Mutations in a minibinder against Paenibacillus DinB

The target was the damage-inducible protein DinB from Paenibacillus.

Target sequence: MATDSQLQEREKAALLSGYAEQQYDYHVWANGKVFAGLEALPEELSFEQIQSIFPSVADALNHIYMMDEMWLVIMKGGGYEEARKVVTDLYAQGRGDSLDELRKRFALAEEKYRAFFAEGEGAAAETAPSHPQFGRLETHVYALVQHVVNHGTYHRGNISAMLRQLGHPGTPTDYIGFLFERGLR

Starting binder sequence: DDDDDDDEEKEIIIELLEDALEYNDDYDFIWALPKPDEDDDSEKNERVRELWEEAMERYMRRRR

The predicted pose of the binder on its target:
């Protein structure tokens, strides 16, 4: 039988894992809102070149997708070399994608994340990603999930600013809006 | 010449690094930047090294 201290650590990890998955639910919901908003506009708007942190809204979306895939590799125990190879390949593959192709890439990433969360310890697992310049970080997968969600939120803010530069209001993706939509019975 | 595939990959890496230097303020991107091949003496790999080192230096400088 596990000791009381071991049970407390398992309970803590399970709670944090569940909360991280809720945060990931938000991430998926928010991405969906952005795609729905863009699909209501002429497709060429998403690819219009502008002077911003990304050259287009589509480039910003592809960046979110590539980093989501990269962090999943790392969550699964992949190293720096595997992560950089994945990003290089995805960068090459994403050149010339339509908006519909980008949306499908996000859907595929979600399927992979859900499968990973359902395996073994899922987001409760311990992990120690290592970078040749930044060293080793001992943490839990749920902390990396939080990073993925924060990163997506950051860049959706950039997308809102880019849409305003293009003459269009951004799509609302506030976390509180997600909670109201999900939490109402 | 079988070097064409290697050259194509290096061009993709160069474009990725050039995009990072032009547009990148993102900490996640630093984790994924393709490091130069240490055993490759080609001119394209030397270009990859130059871009990679500049990206790392800019990242460290911007953090100050």
């Amino acid at each position: 039988m596990a000791t009381d201290s071991q049970l407390q650590e398992r309970e803590k990890a399970a709670l944090l894992s569940g909360y991280a998955e809720q945060q990931y639910d938000y991430h998926v919901w928010a991405n969906g809102k952005v795609f729905a908003g863009l699909e209501a506009l002429p497709e060429e708007l998403s690819f219009e070149q502008i002077q911003s942190i990304f050259p287009s809204v589509a480039d910003a979306l592809n960046h979110i997708y590539m980093m989501d895939e990269m962090w999943l590799v790392i969550m699964k125990g992949g190293g720096y070399e595997e992560a950089r190879k994945v990003v290089t390949d995805l960068y090459a593959q994403g050149r010339g994608d339509s908006l519909d192709e980008l949306r499908k890439r996000f859907a595929l990433a979600e399927e992979k994340y859900r499968a990973f969360f359902a395996e073994g310890e899922g987001a409760a697992a311990e992990t120690a990603p290592s970078h040749p310049q930044f060293g080793r970080l001992e943490t839990h997968v749920y902390a990396l999930v939080q990073h993925v969600v924060n990163h997506g939120t950051y860049h959706r803010g950039n997308i809102s600013a880019m849409l305003r530069q293009l003459g269009h209001p951004g799509t609302p993706t506030d976390y509180i809006g997600f909670l109201f939509e999900r939490g109402l019975r | 010449d079988d070097d064409d595939d290697d050259d194509e990959e290096k061009e993709i890496i160069i474009e990725l690094l050039e995009d990072a230097l032009e547009y990148n303020d993102d900490y996640d991107f630093i984790w994924a930047l393709p490091k130069p091949d240490e055993d490759d003496d080609s001119e394209k790999n030397e270009r990859v090294r130059e871009l990679w080192e500049e990206a790392m230096e800019r990242y460290m400088r911007r953090r100050r």

All structures and effects described here were computed predictions, with nothing measured in the laboratory.

1. E15F was predicted to bind about as well as the starting design, the initial baseline. In the binder's first helix, E15 had formed a salt bridge with target R95. Phenylalanine could not keep that charge pairing, but the mutant's placement was too uncertain to show what replaced it. The baseline was kept.

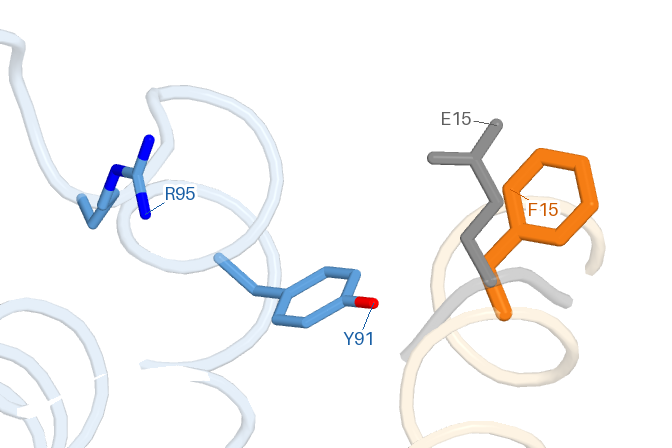
E15F near target Y91 and R95, with the old side chain in gray, the new one in orange and target residues in blue. Throughout, dashed lines are the polar contacts of just the one model drawn; a bond that most other predictions lack is treated as absent in the text.

2. I12V+A32T left expected affinity about the same and was not adopted. I12 had touched target A92, while V12 also reached T88 and Y91. In the second helix, T32 added target M67 and M70 to alanine's contact with V87. Losses elsewhere, including the hydrogen bond from binder D28 to target H147, may have offset these gains.

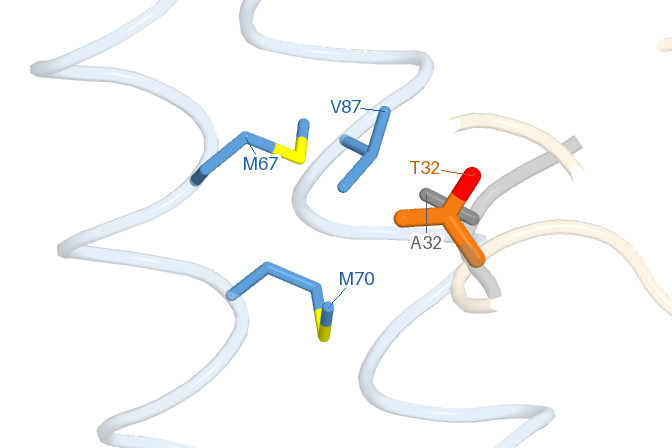
A32T beside target M67, M70 and V87.

3. D26L+A32F made no appreciable difference to predicted binding and was set aside. The binder's loop residue D26 had hydrogen-bonded to target H63, H151 and H155, whereas leucine found no stable partner. F32 exchanged target V87 for M70, W71 and Y80. New aromatic packing might have compensated for the lost polar bonds, but the two effects were not separated.

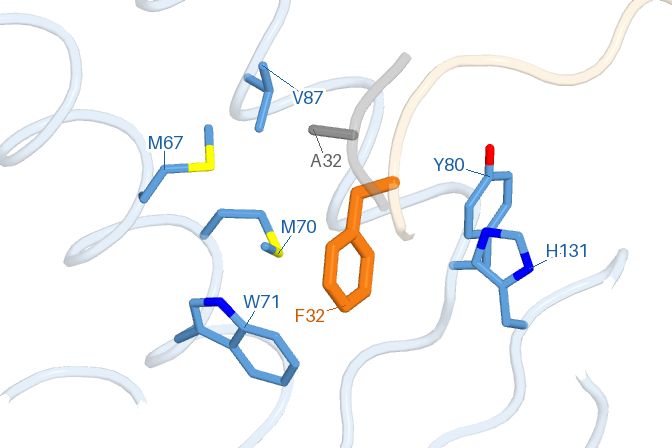
A32F among target M67, M70, W71, Y80, V87 and H131.

4. L33F was expected neither to enhance nor to reduce affinity. L33, in the loop after the binder's second helix, had made a backbone hydrogen bond to target Y80. Phenylalanine instead lay against target R84 and V87, apparently an even trade, and the baseline stood.

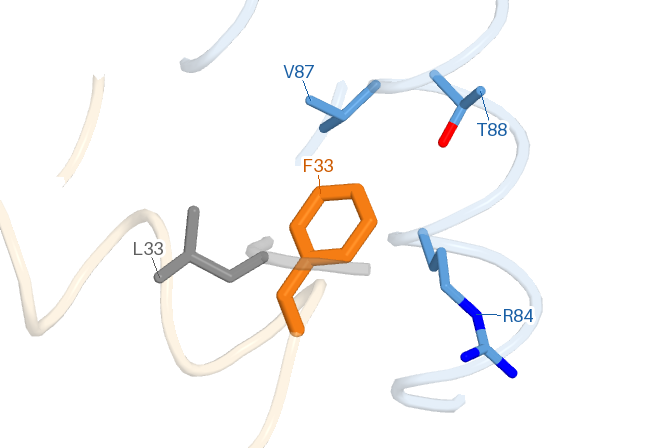
L33F next to target R84, V87 and T88.

5. I12R+D28G was predicted to impair binding and was rejected. In the second helix, D28 had nestled among target M67, W71, H147 and H151, hydrogen-bonding to W71 and H147. Glycine removed that side chain and could have loosened the helix, while arginine put a long, charged group where I12 had met target A92. The mutant could not be placed reliably, and either mutation could have been responsible.

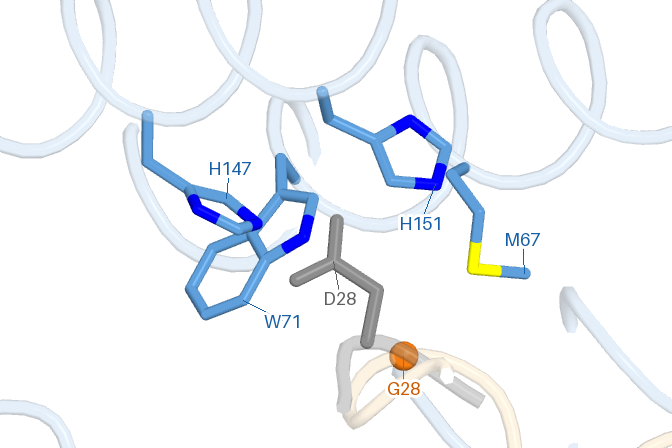
D28G with target M67, W71, H147 and H151.

6. F29L+P34K was expected to reduce affinity, so the baseline remained. Binder F29 had rested on target H63, and loop residue P34 had only grazed target Y80, R84 and T88. Losing proline's rigidity or bringing a positive charge near R84 may have been costly, as may leucine's branched shape. No dependable binding geometry emerged to distinguish these possibilities.

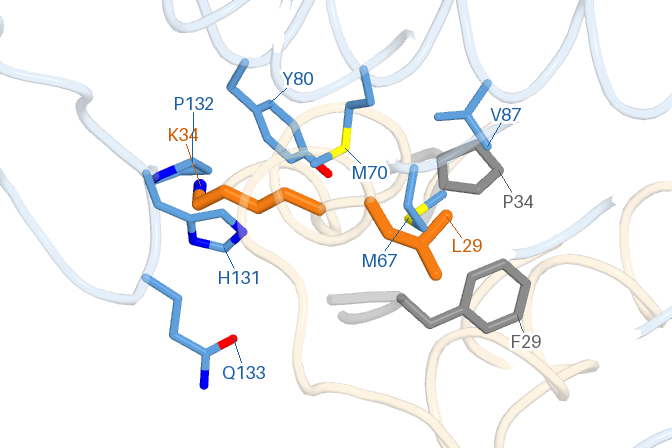
F29L+P34K laid onto the baseline's pose, with target M67, M70, Y80, V87, H131, P132 and Q133.

7. With L16F+F29G, predicted binding held level, and neither mutation was kept. In the first helix, F16 preserved leucine's contact with target Y91 and added V87. G29 gave up the packing on target H63 and just brushed M67, while binder D26 lost its hydrogen bonds to target H151 and H155. The ring at position 29 thus seemed dispensable, at least alongside F16.

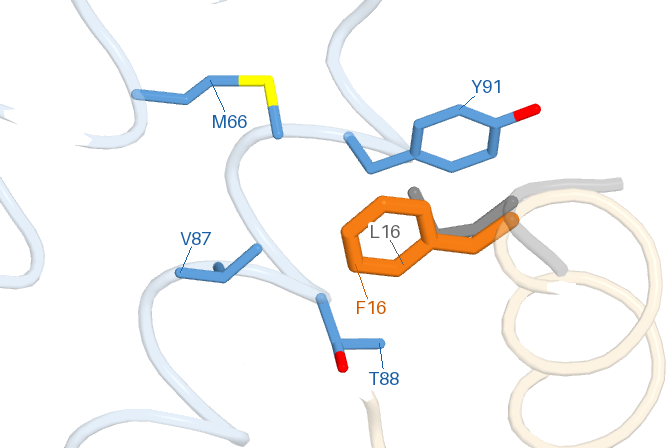
L16F near target M66, V87, T88 and Y91.

8. D19V+W31H was predicted to impair binding and was dropped. D19 had hydrogen-bonded to target Y91, which valine's side chain could not do. W31 had packed against target M70, W71 and H131, a largely hydrophobic and aromatic patch probably less suited to the smaller, more polar histidine. The mutant's position on the target was uncertain, and neither loss could be singled out.

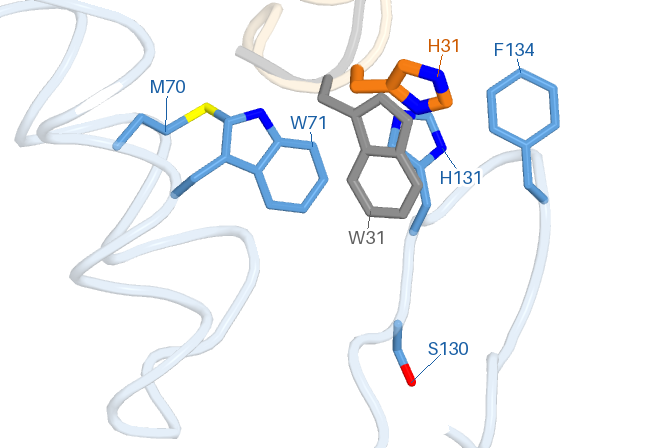
W31H among target M70, W71, S130, H131 and F134.

9. D19E+F29A had little effect on expected affinity and was not carried forward. The longer glutamate retained the carboxylate and its hydrogen bond to target Y91. Alanine lost F29's contact with target H63 and made no lasting replacement, again suggesting that the interface could do without this ring.

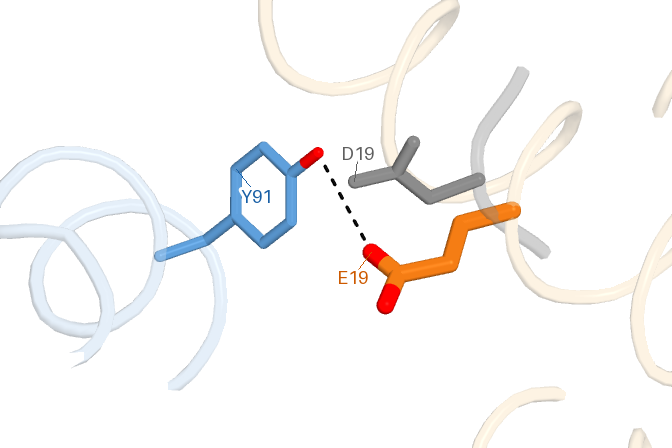
D19E beside target Y91.

10. K35A was predicted to improve binding and became the baseline. Lysine in this binder loop had packed against target Y80; alanine kept that contact and added a backbone hydrogen bond to it. Nearby, binder W31 gained packing on target I74 and a backbone hydrogen bond to H131. Removing the long, charged side chain may have let this segment settle more closely. The improvement came despite loss of the salt bridge from binder E15 to target R95.

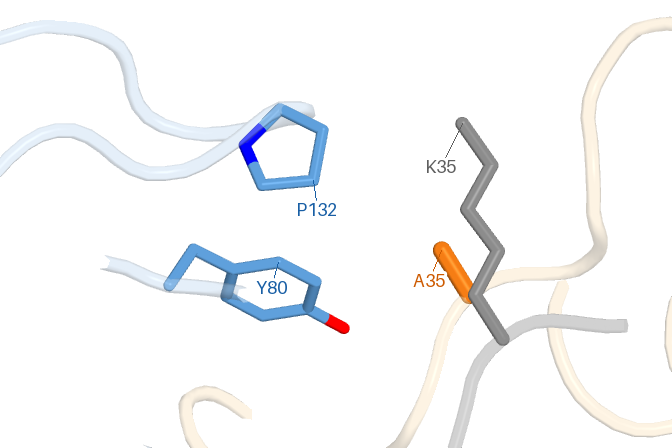
K35A with target Y80 and P132.

11. Adding Y27F+M56I left predicted binding essentially unchanged, and the K35A baseline was retained. F27 in the second helix lay against target F134 as tyrosine had, so that contact did not need the hydroxyl. In the third helix, M56 had touched target Q133 and F134, while the shorter isoleucine reached only Q133.

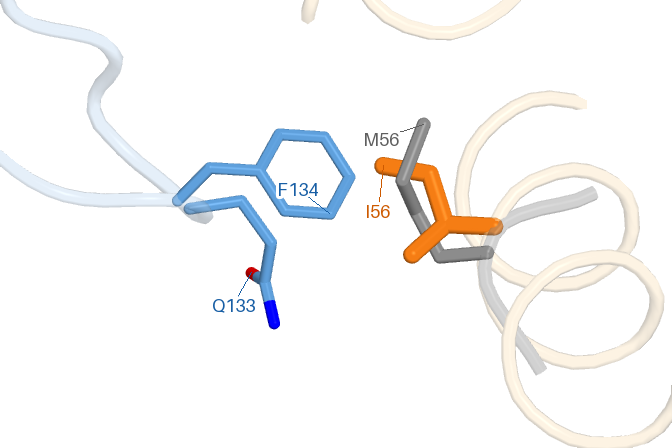
M56I next to target Q133 and F134.

12. I12T was expected to roughly match the baseline's affinity and was not adopted. Threonine met the same target residues as isoleucine, namely T88, Y91 and A92. A smaller, more polar branched side chain therefore appeared adequate here.

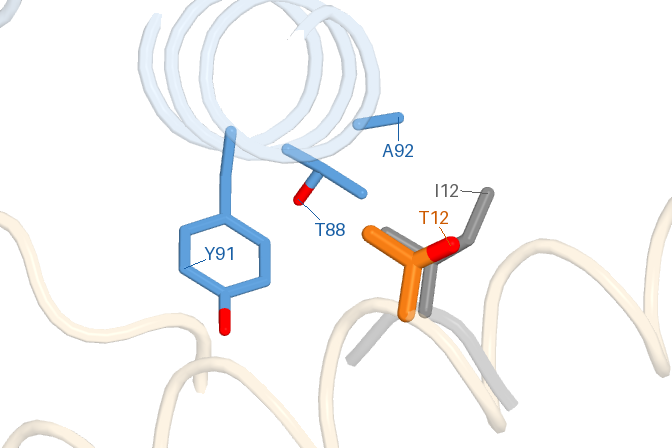
I12T beside target T88, Y91 and A92.

13. V48I+M56I also proved neutral for predicted binding, leaving the baseline in place. Neither valine nor isoleucine at position 48 of the third helix consistently touched the target, and I56 this time retained both target Q133 and F134. Binder D26 lost its hydrogen bonds to target H63, H151 and H155 without an evident net cost.

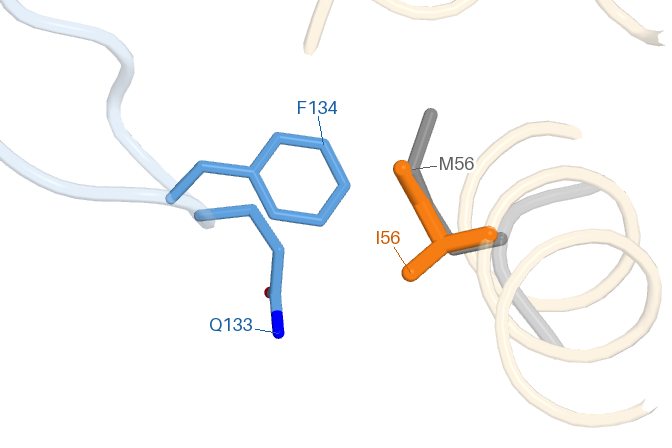
M56I with target Q133 and F134.

14. Y27F+F29A was expected to enhance affinity greatly, and both mutations joined K35A in the baseline. F27 stayed against target F134, whereas A29 only skimmed H63 and M67, the target residues on which F29 had packed. Binder N24 gained a backbone-to-backbone hydrogen bond with target I53, binder L16 reached target T88, and the E15 salt bridge returned, although binder A35 lost its hold on target Y80. Less bulk at position 29 may have allowed the preceding loop to seat better. However, each mutation had appeared in a neutral mutant (9 and 11), so the gain may have depended on their pairing or on K35A.

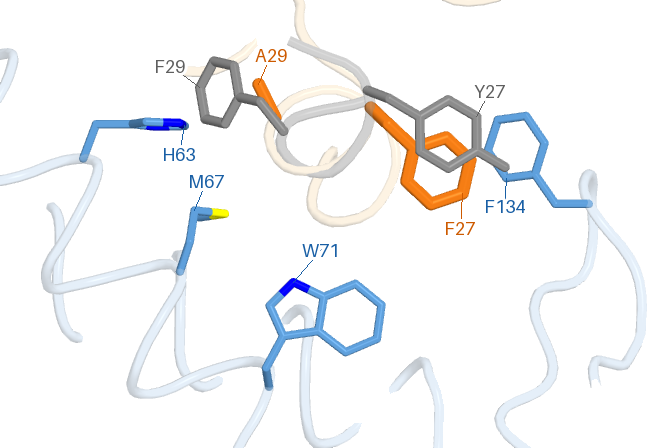
Y27F+F29A among target H63, M67, W71 and F134.

15. M60R was predicted to impair binding severely and was discarded. Near the end of the third helix, M60 had packed against target F134; arginine lost that contact and made only glancing contact with Q133. The backbone bond between binder N24 and target I53 also disappeared. This single mutation suggested that the F134 ring needed a nonpolar partner here.

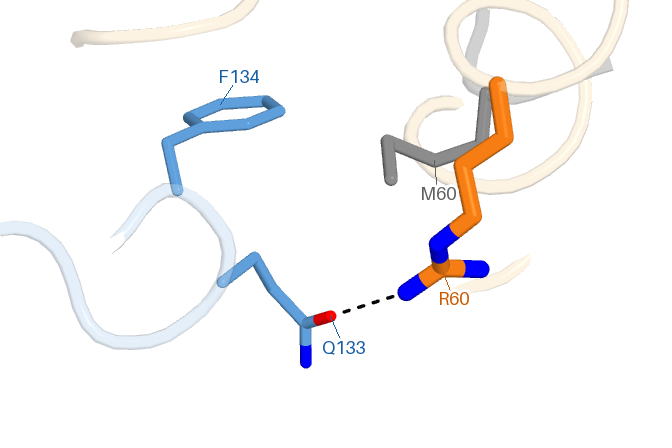
M60R near target Q133 and F134.

16. L17A+P34A was predicted to improve binding and was added to the baseline. Position 17 in the first helix had no persistent target contact before or after, and A34 lay against target R84 as proline had, so direct contacts did not explain the gain. Elsewhere, binder A35 recovered its backbone hydrogen bond to target Y80, and binder W52 traded target Q133 for H131, while the E15 salt bridge was lost again. A more flexible loop may have helped, but neither mutation was tested alone.

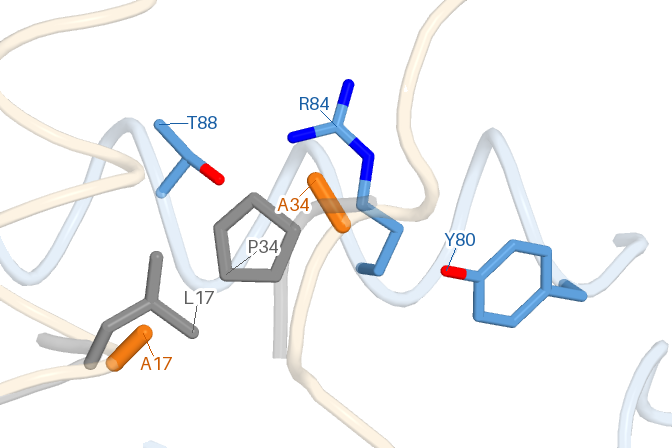
L17A+P34A with target Y80, R84 and T88.

The best design carried L17A+Y27F+F29A+P34A+K35A. It was predicted to bind far better than the starting design, and its interface was modelled with confidence.

Final binder sequence: DDDDDDDEEKEIIIELAEDALEYNDDFDAIWALAAPDEDDDSEKNERVRELWEEAMERYMRRRR

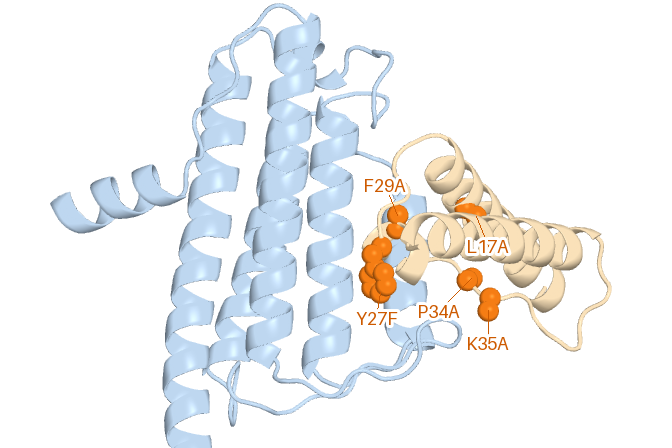
The final complex, with the target in pale blue, the binder in pale orange and side chains that differ from the start as orange spheres.

Overall, the predictions favored an interface centered on the binder's second helix. There, a carboxylate at position 28 hydrogen-bonded to target W71, H147 and H151, and a tryptophan at 31 spanned target M70, W71, I74 and the loop from P129 to H131. Hydrophobic or aromatic side chains at binder positions 27, 30, 59 and 60 surrounded target F134. Along the first helix, a small or medium branched residue at 12, a hydrophobic one at 16 and an acid at 19 suited the surface around target Y91. Binder Y23 and N24 engaged the target loop around I53.

The predictions also favored alanine at binder position 35 and, as parts of pairs, alanine at 29 with phenylalanine at 27, and alanines at 17 and 34. Each of these gains coincided with new backbone hydrogen bonds, whereas mutants adding phenylalanine at 15, 16, 32 or 33 brought no net benefit, and the salt bridge to target R95 appeared optional. The clearest mutation to avoid was M60R. The pairs I12R+D28G, F29L+P34K and D19V+W31H were also disfavored, which argued for preserving binder D28 and W31, although neither residue's contribution was isolated.